Minibinder variants against an Omegavirus helix-turn-helix protein

The target was a helix-turn-helix DNA binding domain protein from Omegavirus.

Target sequence: MRNTALLNEVMQFILDYPEAHSQGAWWNAERETSCYGMLTCYLMGHDLLPGYTTLVRDYDGYTVPARDMAAKLLGLNGHEADTLFHGGNTVDELQRMVADLVAGKPLGSATSYWQKTGH

Starting binder: QEALDELYRKYPNRRMIAYLLLALRQYFRSKSKNIEEIYKKFKLTPEEKEVFEKLVKIFDEEGINIEEFRRRV

Here is the predicted structure of the unmutated complex.
């Protein structure tokens, strides 16, 4: 089941604070920026383990990939997560993807969104 | 922790607080502790600067480790 409230909350955070977002890496320590997926984890209280760029701790204390935690938090399947978290997405493309997800629509390939935005 | 709860009550914009905690993490990681560099990098508004300075004080006085701090939106 898609978490439409969280999908919108993460999107709004990126729109409000673009200085915290860069989609090209899960986390950039020098810039203090994160992709959509990592911001999802962060806003839900799951930050990266010390010395790692892709691992977080789940609610039970187990170490899991940040990608998997973010997908679980948002209620996304593997295809949807790969598309939404893709490092090539622009903010405009993220907004279109989130809108489709919130509306209950199937999520197309990242390429389909890129074609519509002139990527 | 009680000071943080009062802060959240006074400033209910949880997105703003989440953003400022990122800035706070960068501040505590820095050797210089140059608050003006943080203001410039994160483009803080006057209101955000005021709240940020309160967060610095709370974390210093309560001894909270920003790297281990977790707060849900």
């Amino acid at each position: 089941m898609r978490n439409t409230a969280l999908l919108n909350e993460v999107m709004q955070f990126i729109l409000d604070y673009p200085e915290a977002h860069s989609q090209g890496a899960w986390w950039n320590a020098e810039r203090e920026t994160s992709c959509y997926g990592m911001l999802t984890c962060y806003l839900m209280g799951h930050d990266l383990l010390p010395g790692y760029t892709t691992l977080v701790r789940d609610y039970d204390g187990y170490t899991v990939p940040a990608r998997d935690m973010a997908a679980k938090l948002l209620g996304l399947n593997g295809h949807e997560a790969d598309t939404l978290f893709h490092g090539g997405n622009t903010v405009d493309e993220l907004q279109r993807m989130v809108a489709d997800l919130v509306a209950g629509k199937p999520l197309g390939s990242a390429t389909s969104y890129w074609q519509k935005t002139g990527h | 922790q009680e000071a943080l709860d009062e802060l959240y009550r006074k400033y209910p914009n949880r997105r703003m607080i989440a953003y400022l905690l990122l800035a706070l993490r960068q501040y505590f990681r820095s050797k210089s502790k140059n608050i003006e560099e943080i203001y410039k990098k994160f483009k803080l508004t006057p209101e955000e600067k005021e709240v940020f300075e309160k967060l610095v004080k709370i974390f210093d006085e309560e001894g909270i480790n920003i790297e281990e701090f977790r707060r849900r939106v």

All structures were computer models, and the effects on binding were predicted from them rather than measured.

The first variant combined R15M, R29E and E48P, and was computed to be strongly unfavorable against the starting design. In helix 2 of the binder, R15 had formed salt bridges with target E9 and D16 while lying against Q12, F13 and Y17. The variant could not be placed reliably. Methionine cannot pair with those acids, a plausible cause, although a proline in helix 4 may also have disturbed the fold.

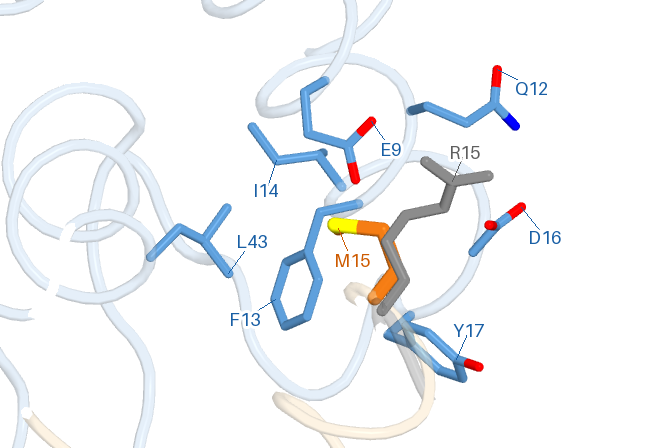
R15M laid onto the earlier pose, with the old side chain gray, the new one orange, and target residues including E9, F13 and D16 blue. Dashes in these pictures mark polar contacts in a single prediction; only those that persist from model to model count as bonds in the text.

R29Y, R71I and V73I together were computed to be favorable, and this variant became the current lead. In the binder's C-terminal loop, R71 had only brushed the target, whereas I71 rested on target Y42 and made a backbone hydrogen bond to G45. Binder R70 also gained contact with target D47. Binder I73 kept valine's contacts and Y29 made no lasting ones, so hydrophobic packing at 71 was the likeliest contributor, though it was not tested alone.

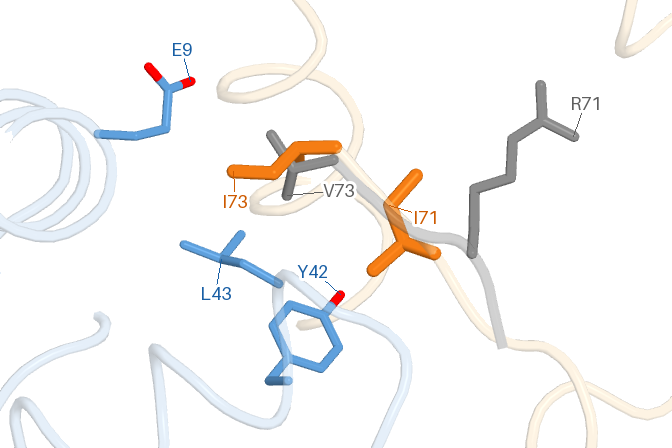
R71I and V73I with target E9, Y42 and L43.

For M16I, E48L and R70K, the computed effect was very unfavorable. Binder M16 had shared a backbone hydrogen bond with target Y17, which binder E48 grazed, and binder R70 had leaned on target G45 and D47. With no dependable model of the new complex, the cause remained open.

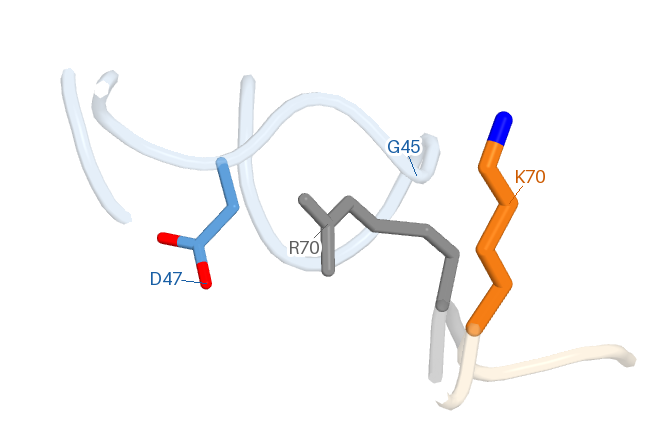
R70K overlaid on the earlier pose, beside target G45 and D47.

M16Y alone was computed to be highly unfavorable, leaving no convincing binding mode. A rigid aromatic ring may not fit where the flexible methionine sat in helix 2, next to target Y17.

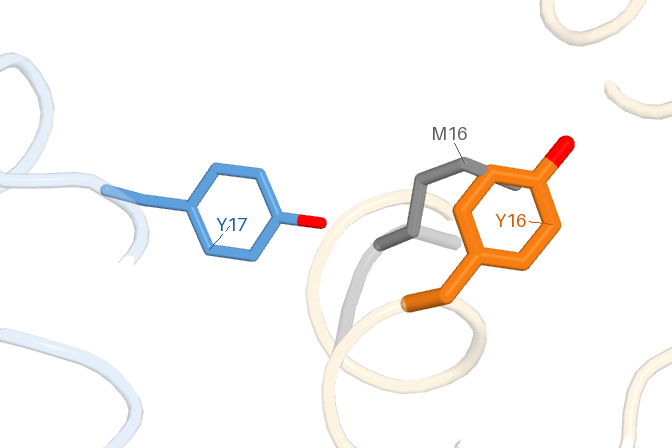
M16Y beside target Y17.

Next came Y29R, K54E and I73V, a set computed to be favorable. It became the current lead, differing from the start only by K54E and R71I. Binder positions 29 and 54 had no persistent target contact before or after, and V73 kept the backbone hydrogen bond to target L43. Binder R15 gained packing against target D16 and Y17, and binder L22 against target F13, while binder M16 lost its hydrogen bond. The edited residues' own contacts did not explain the gain.

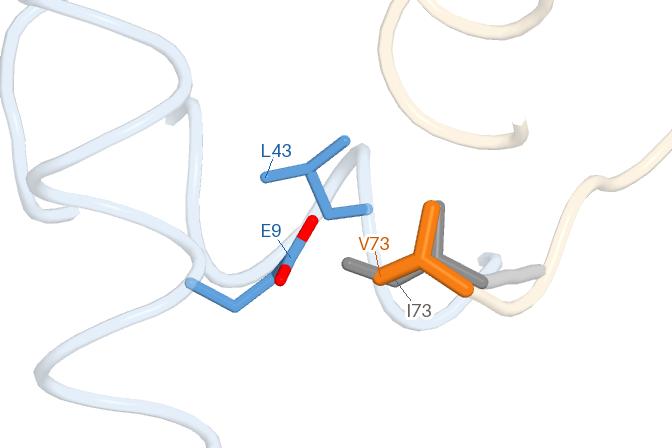
I73V with target E9 and L43.

A variant carrying Y19F, L22I and I71E was computed to be markedly unfavorable. The binder shifted, and its A18 lost a backbone hydrogen bond to target Y42. Binder F19 retained tyrosine's contacts with target F13, Y17 and A20, but binder I22 traded target F13 for E32, and binder E71 let go of target Y42, L43 and G45. A carboxylate probably suited that largely nonpolar patch poorly, though the helix 2 edits could have contributed.

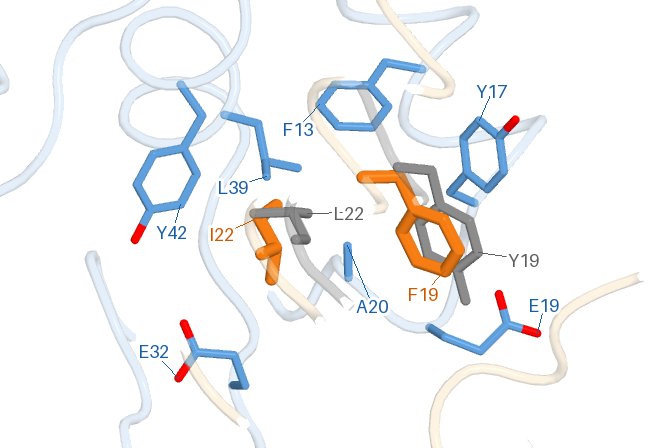
Y19F and L22I among target residues including F13, Y17, E32 and Y42.

The computed result of L22V, F42Q and E48K was strongly unfavorable. No trustworthy complex emerged. Binder L22 had spanned target F13 and Y42, while binder F42 and E48 were peripheral. Valine may be too short to reach both rings, or losing the phenylalanine may have destabilized helix 3.

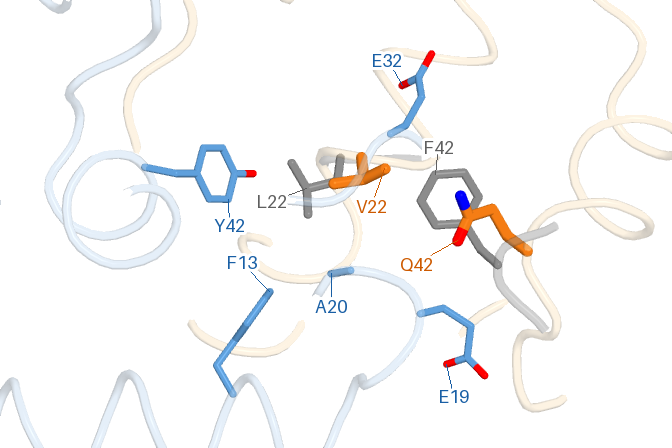
L22V and F42Q laid onto the earlier pose, with target F13, E19, A20, E32 and Y42.

On its own, Y19W was computed to be very unfavorable. The binder's tyrosine had nestled against target F13, Y17 and A20, and with tryptophan the binder's position became uncertain. This suggested a site with room for one ring but not for the larger indole.

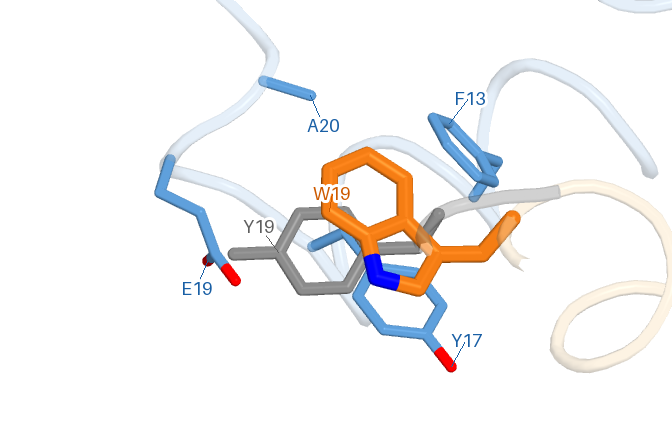
Y19W with target F13, Y17, E19 and A20.

Editing the C-terminal loop with F69K, R72F and V73E was computed to be heavily unfavorable. Binder R72 had rested on target M44, and binder V73 on target L43. The variant gave no reliable arrangement to inspect, but E73 would put an acid near target L43 and E9, a possible mismatch in both polarity and charge.

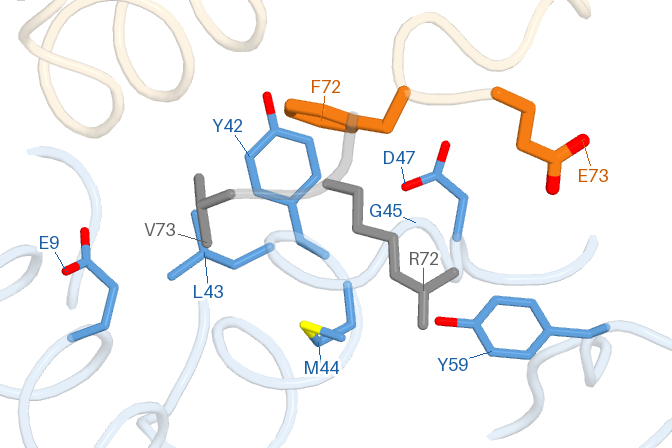
R72F and V73E superimposed on the earlier pose, near target E9, L43, M44 and Y59.

With R25E, E48R and I71V, the computed outcome was sharply unfavorable, and the bound geometry was unresolved. Binder R25 had lain on target Y42 and formed a salt bridge with D47, so reversing its charge probably introduced repulsion. The smaller valine at 71 may also have given up some packing.

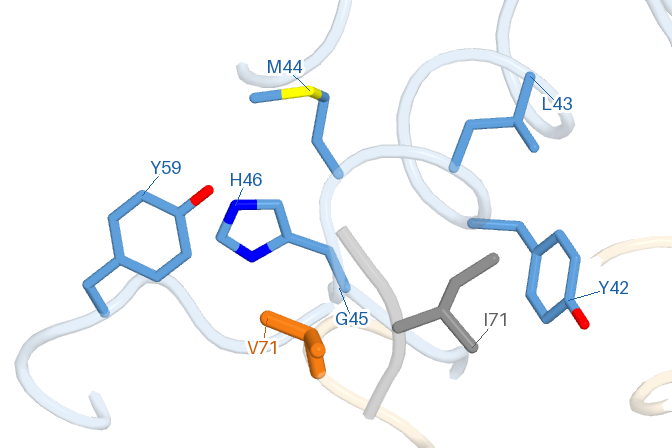
I71V on the earlier pose, with target residues including Y42, L43 and G45.

The single edit R25L was computed to be strongly unfavorable. The binder had no well-defined placement. Leucine offers nonpolar surface but cannot pair with target D47, which implied that this helix 2 position needed arginine's charge, its reach, or both.

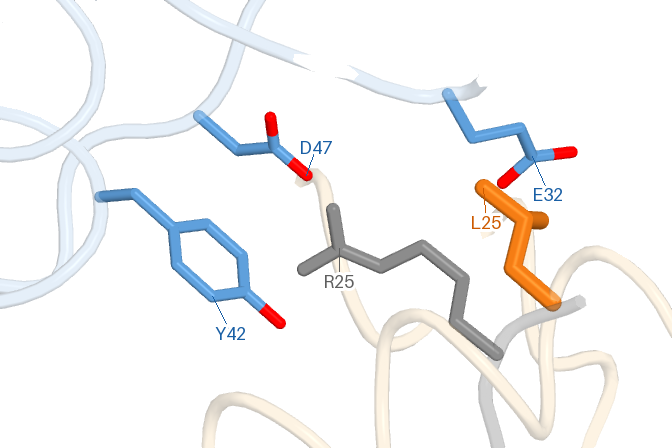
R25L with target E32, Y42 and D47.

Y19K, K43E and E48D were jointly computed to be highly unfavorable. No credible complex was obtained, but there were two likely liabilities. Lysine at 19 removed the ring that had met target F13 and Y17, and glutamate at loop position 43 replaced the salt-bridge partner of target E19 with a like charge.

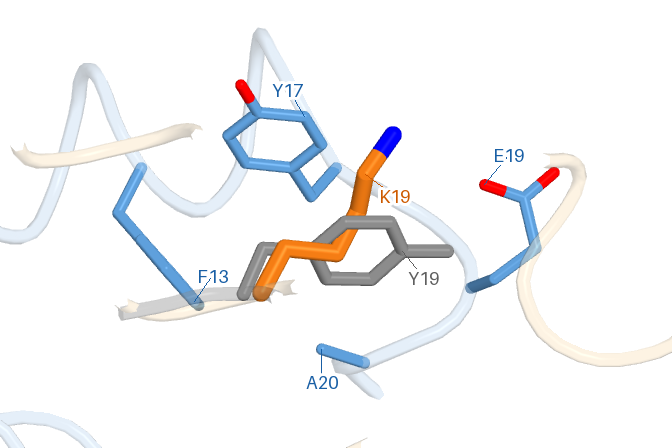
Y19K laid onto the earlier pose, near target F13, Y17, E19 and A20.

Q1D, at the binder's N-terminus, was computed to be favorable and was carried into the current lead. Neither residue made a sustained contact with the target, so the interface offered no explanation. Aspartate can stabilize the start of a helix, but that was only a possibility here.

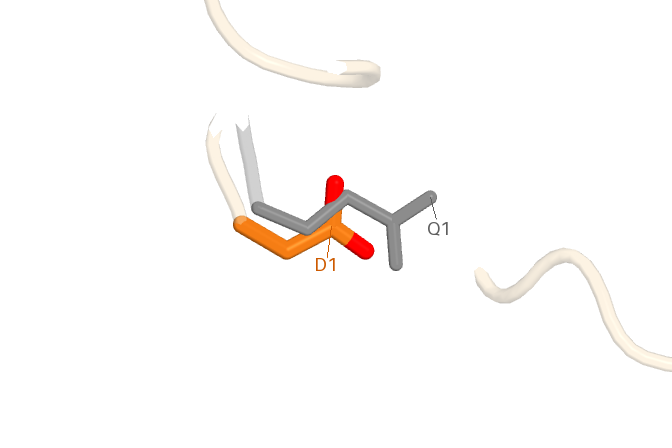
Q1D, with no target residue near enough to be drawn.

The combination of Q26R, K40E and E54K was computed to be roughly neutral, and the current lead stayed. In helix 2, binder R26 kept glutamine's contact with target E32 and added a salt bridge, while binder K43 lost its bridge to target E19. These changes may have offset each other. Binder positions 40 and 54 remained without regular target contact.

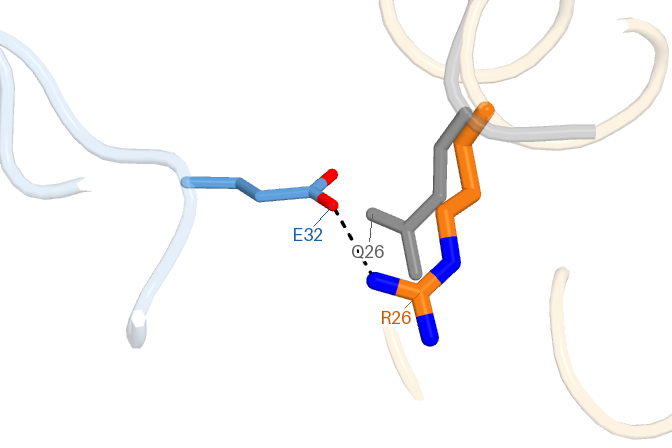
Q26R beside target E32.

Introducing L21Y, L22P and E67D was computed to be very unfavorable. Binder Y21 settled against target Y42, but binder P22 lost target F13 and hardly reached Y42. The salt bridge from binder R25 to target D47 disappeared, as did some packing by binder R15. Proline lacks a backbone NH and probably distorted helix 2, which carried much of the interface.

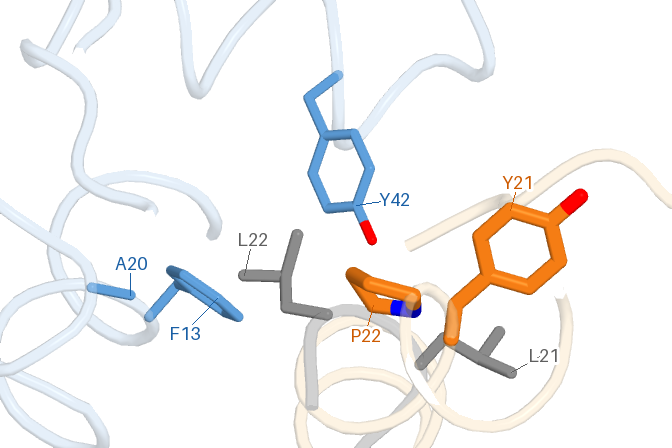
L22P and L21Y with target F13, A20 and Y42.

Q26K, I71L and V73Y were computed to be unfavorable as a group. Binder K26 added a salt bridge to target E32, binder L71 kept isoleucine's contacts, and binder Y73 added a hydrogen bond to target E9. Binder R72, however, came off target M44. The contacts did not clearly explain the decline, though new polar bonds often gain little when they replace bonds to water.

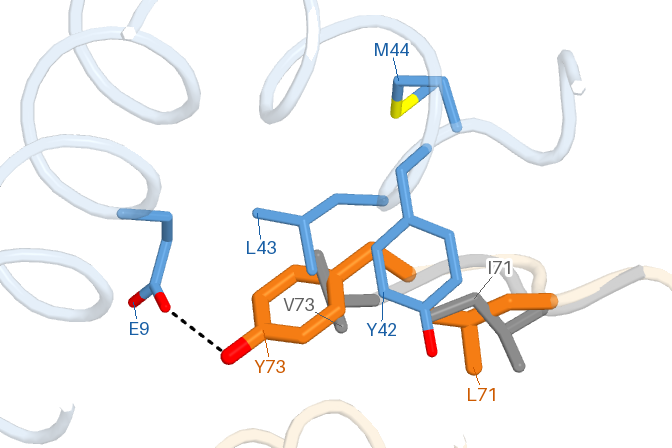
I71L and V73Y with target E9, Y42, L43 and M44.

A variant with Y19I, L21Y and I71L was computed to be strongly unfavorable. Binder Y21 hydrogen-bonded to target D47, but binder I19 lost target A20 and binder L71 lacked the backbone bond to target G45. The binder moved, its R14 taking over target E9 from its R15, and its A18 losing the bond to target Y42. The new contacts apparently did not compensate for the disrupted ones.

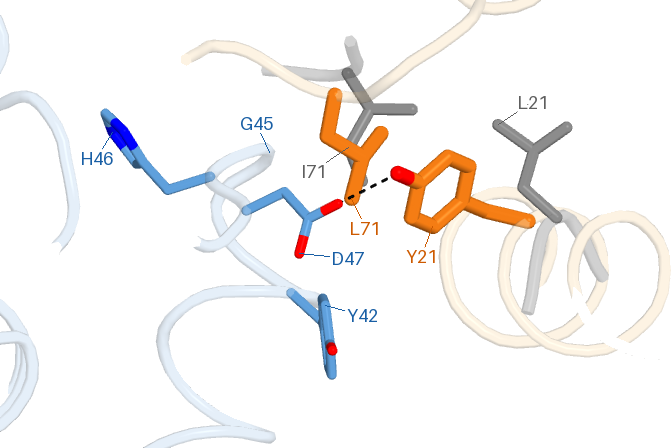
I71L and L21Y with target Y42, G45, H46 and D47, the old binder laid onto the new pose.

The best design overall carried Q1D, K54E and R71I. It was computed to be far more favorable than the start, and its interface was predicted with confidence.

Final binder: DEALDELYRKYPNRRMIAYLLLALRQYFRSKSKNIEEIYKKFKLTPEEKEVFEELVKIFDEEGINIEEFRIRV

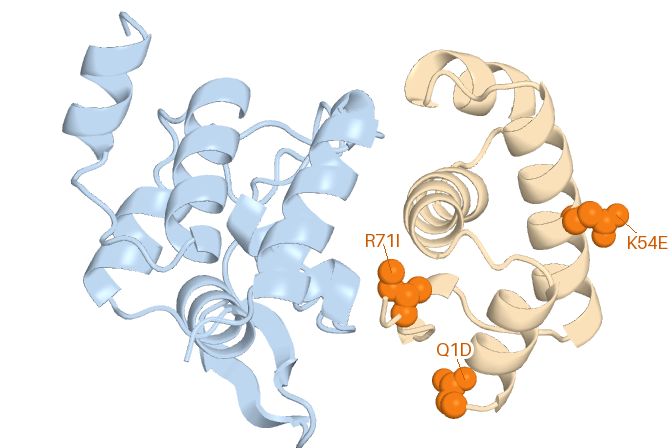
The final complex, with the target pale blue, the binder pale orange and side chains that differ from the start as orange spheres.

The predictions favored a binder whose helix 2 presented a nonpolar center between two positive charges. Binder R15 paired with target E9 and D16, and binder R25 with target D47. Between them, tyrosine at 19 and leucine at 22 covered target F13, Y17 and Y42, with a backbone bond from the small binder A18. Binder K43 supplied another positive charge for target E19. In the C-terminal loop, the preferred arrangement had aliphatic I71 and V73 against target Y42 and L43, with backbone bonds to G45 and L43.

The clearest things to avoid, from single edits, were tyrosine at binder position 16, tryptophan at 19 and leucine at 25. With less certainty, since these edits came in groups, the predictions also disfavored losing the charge at 15, replacing leucine at 22, putting proline in a helix, and placing acids at 25, 43, 71 or 73. Variants that added polar bonds at 21, 26 or 73 brought no predicted gain in binding.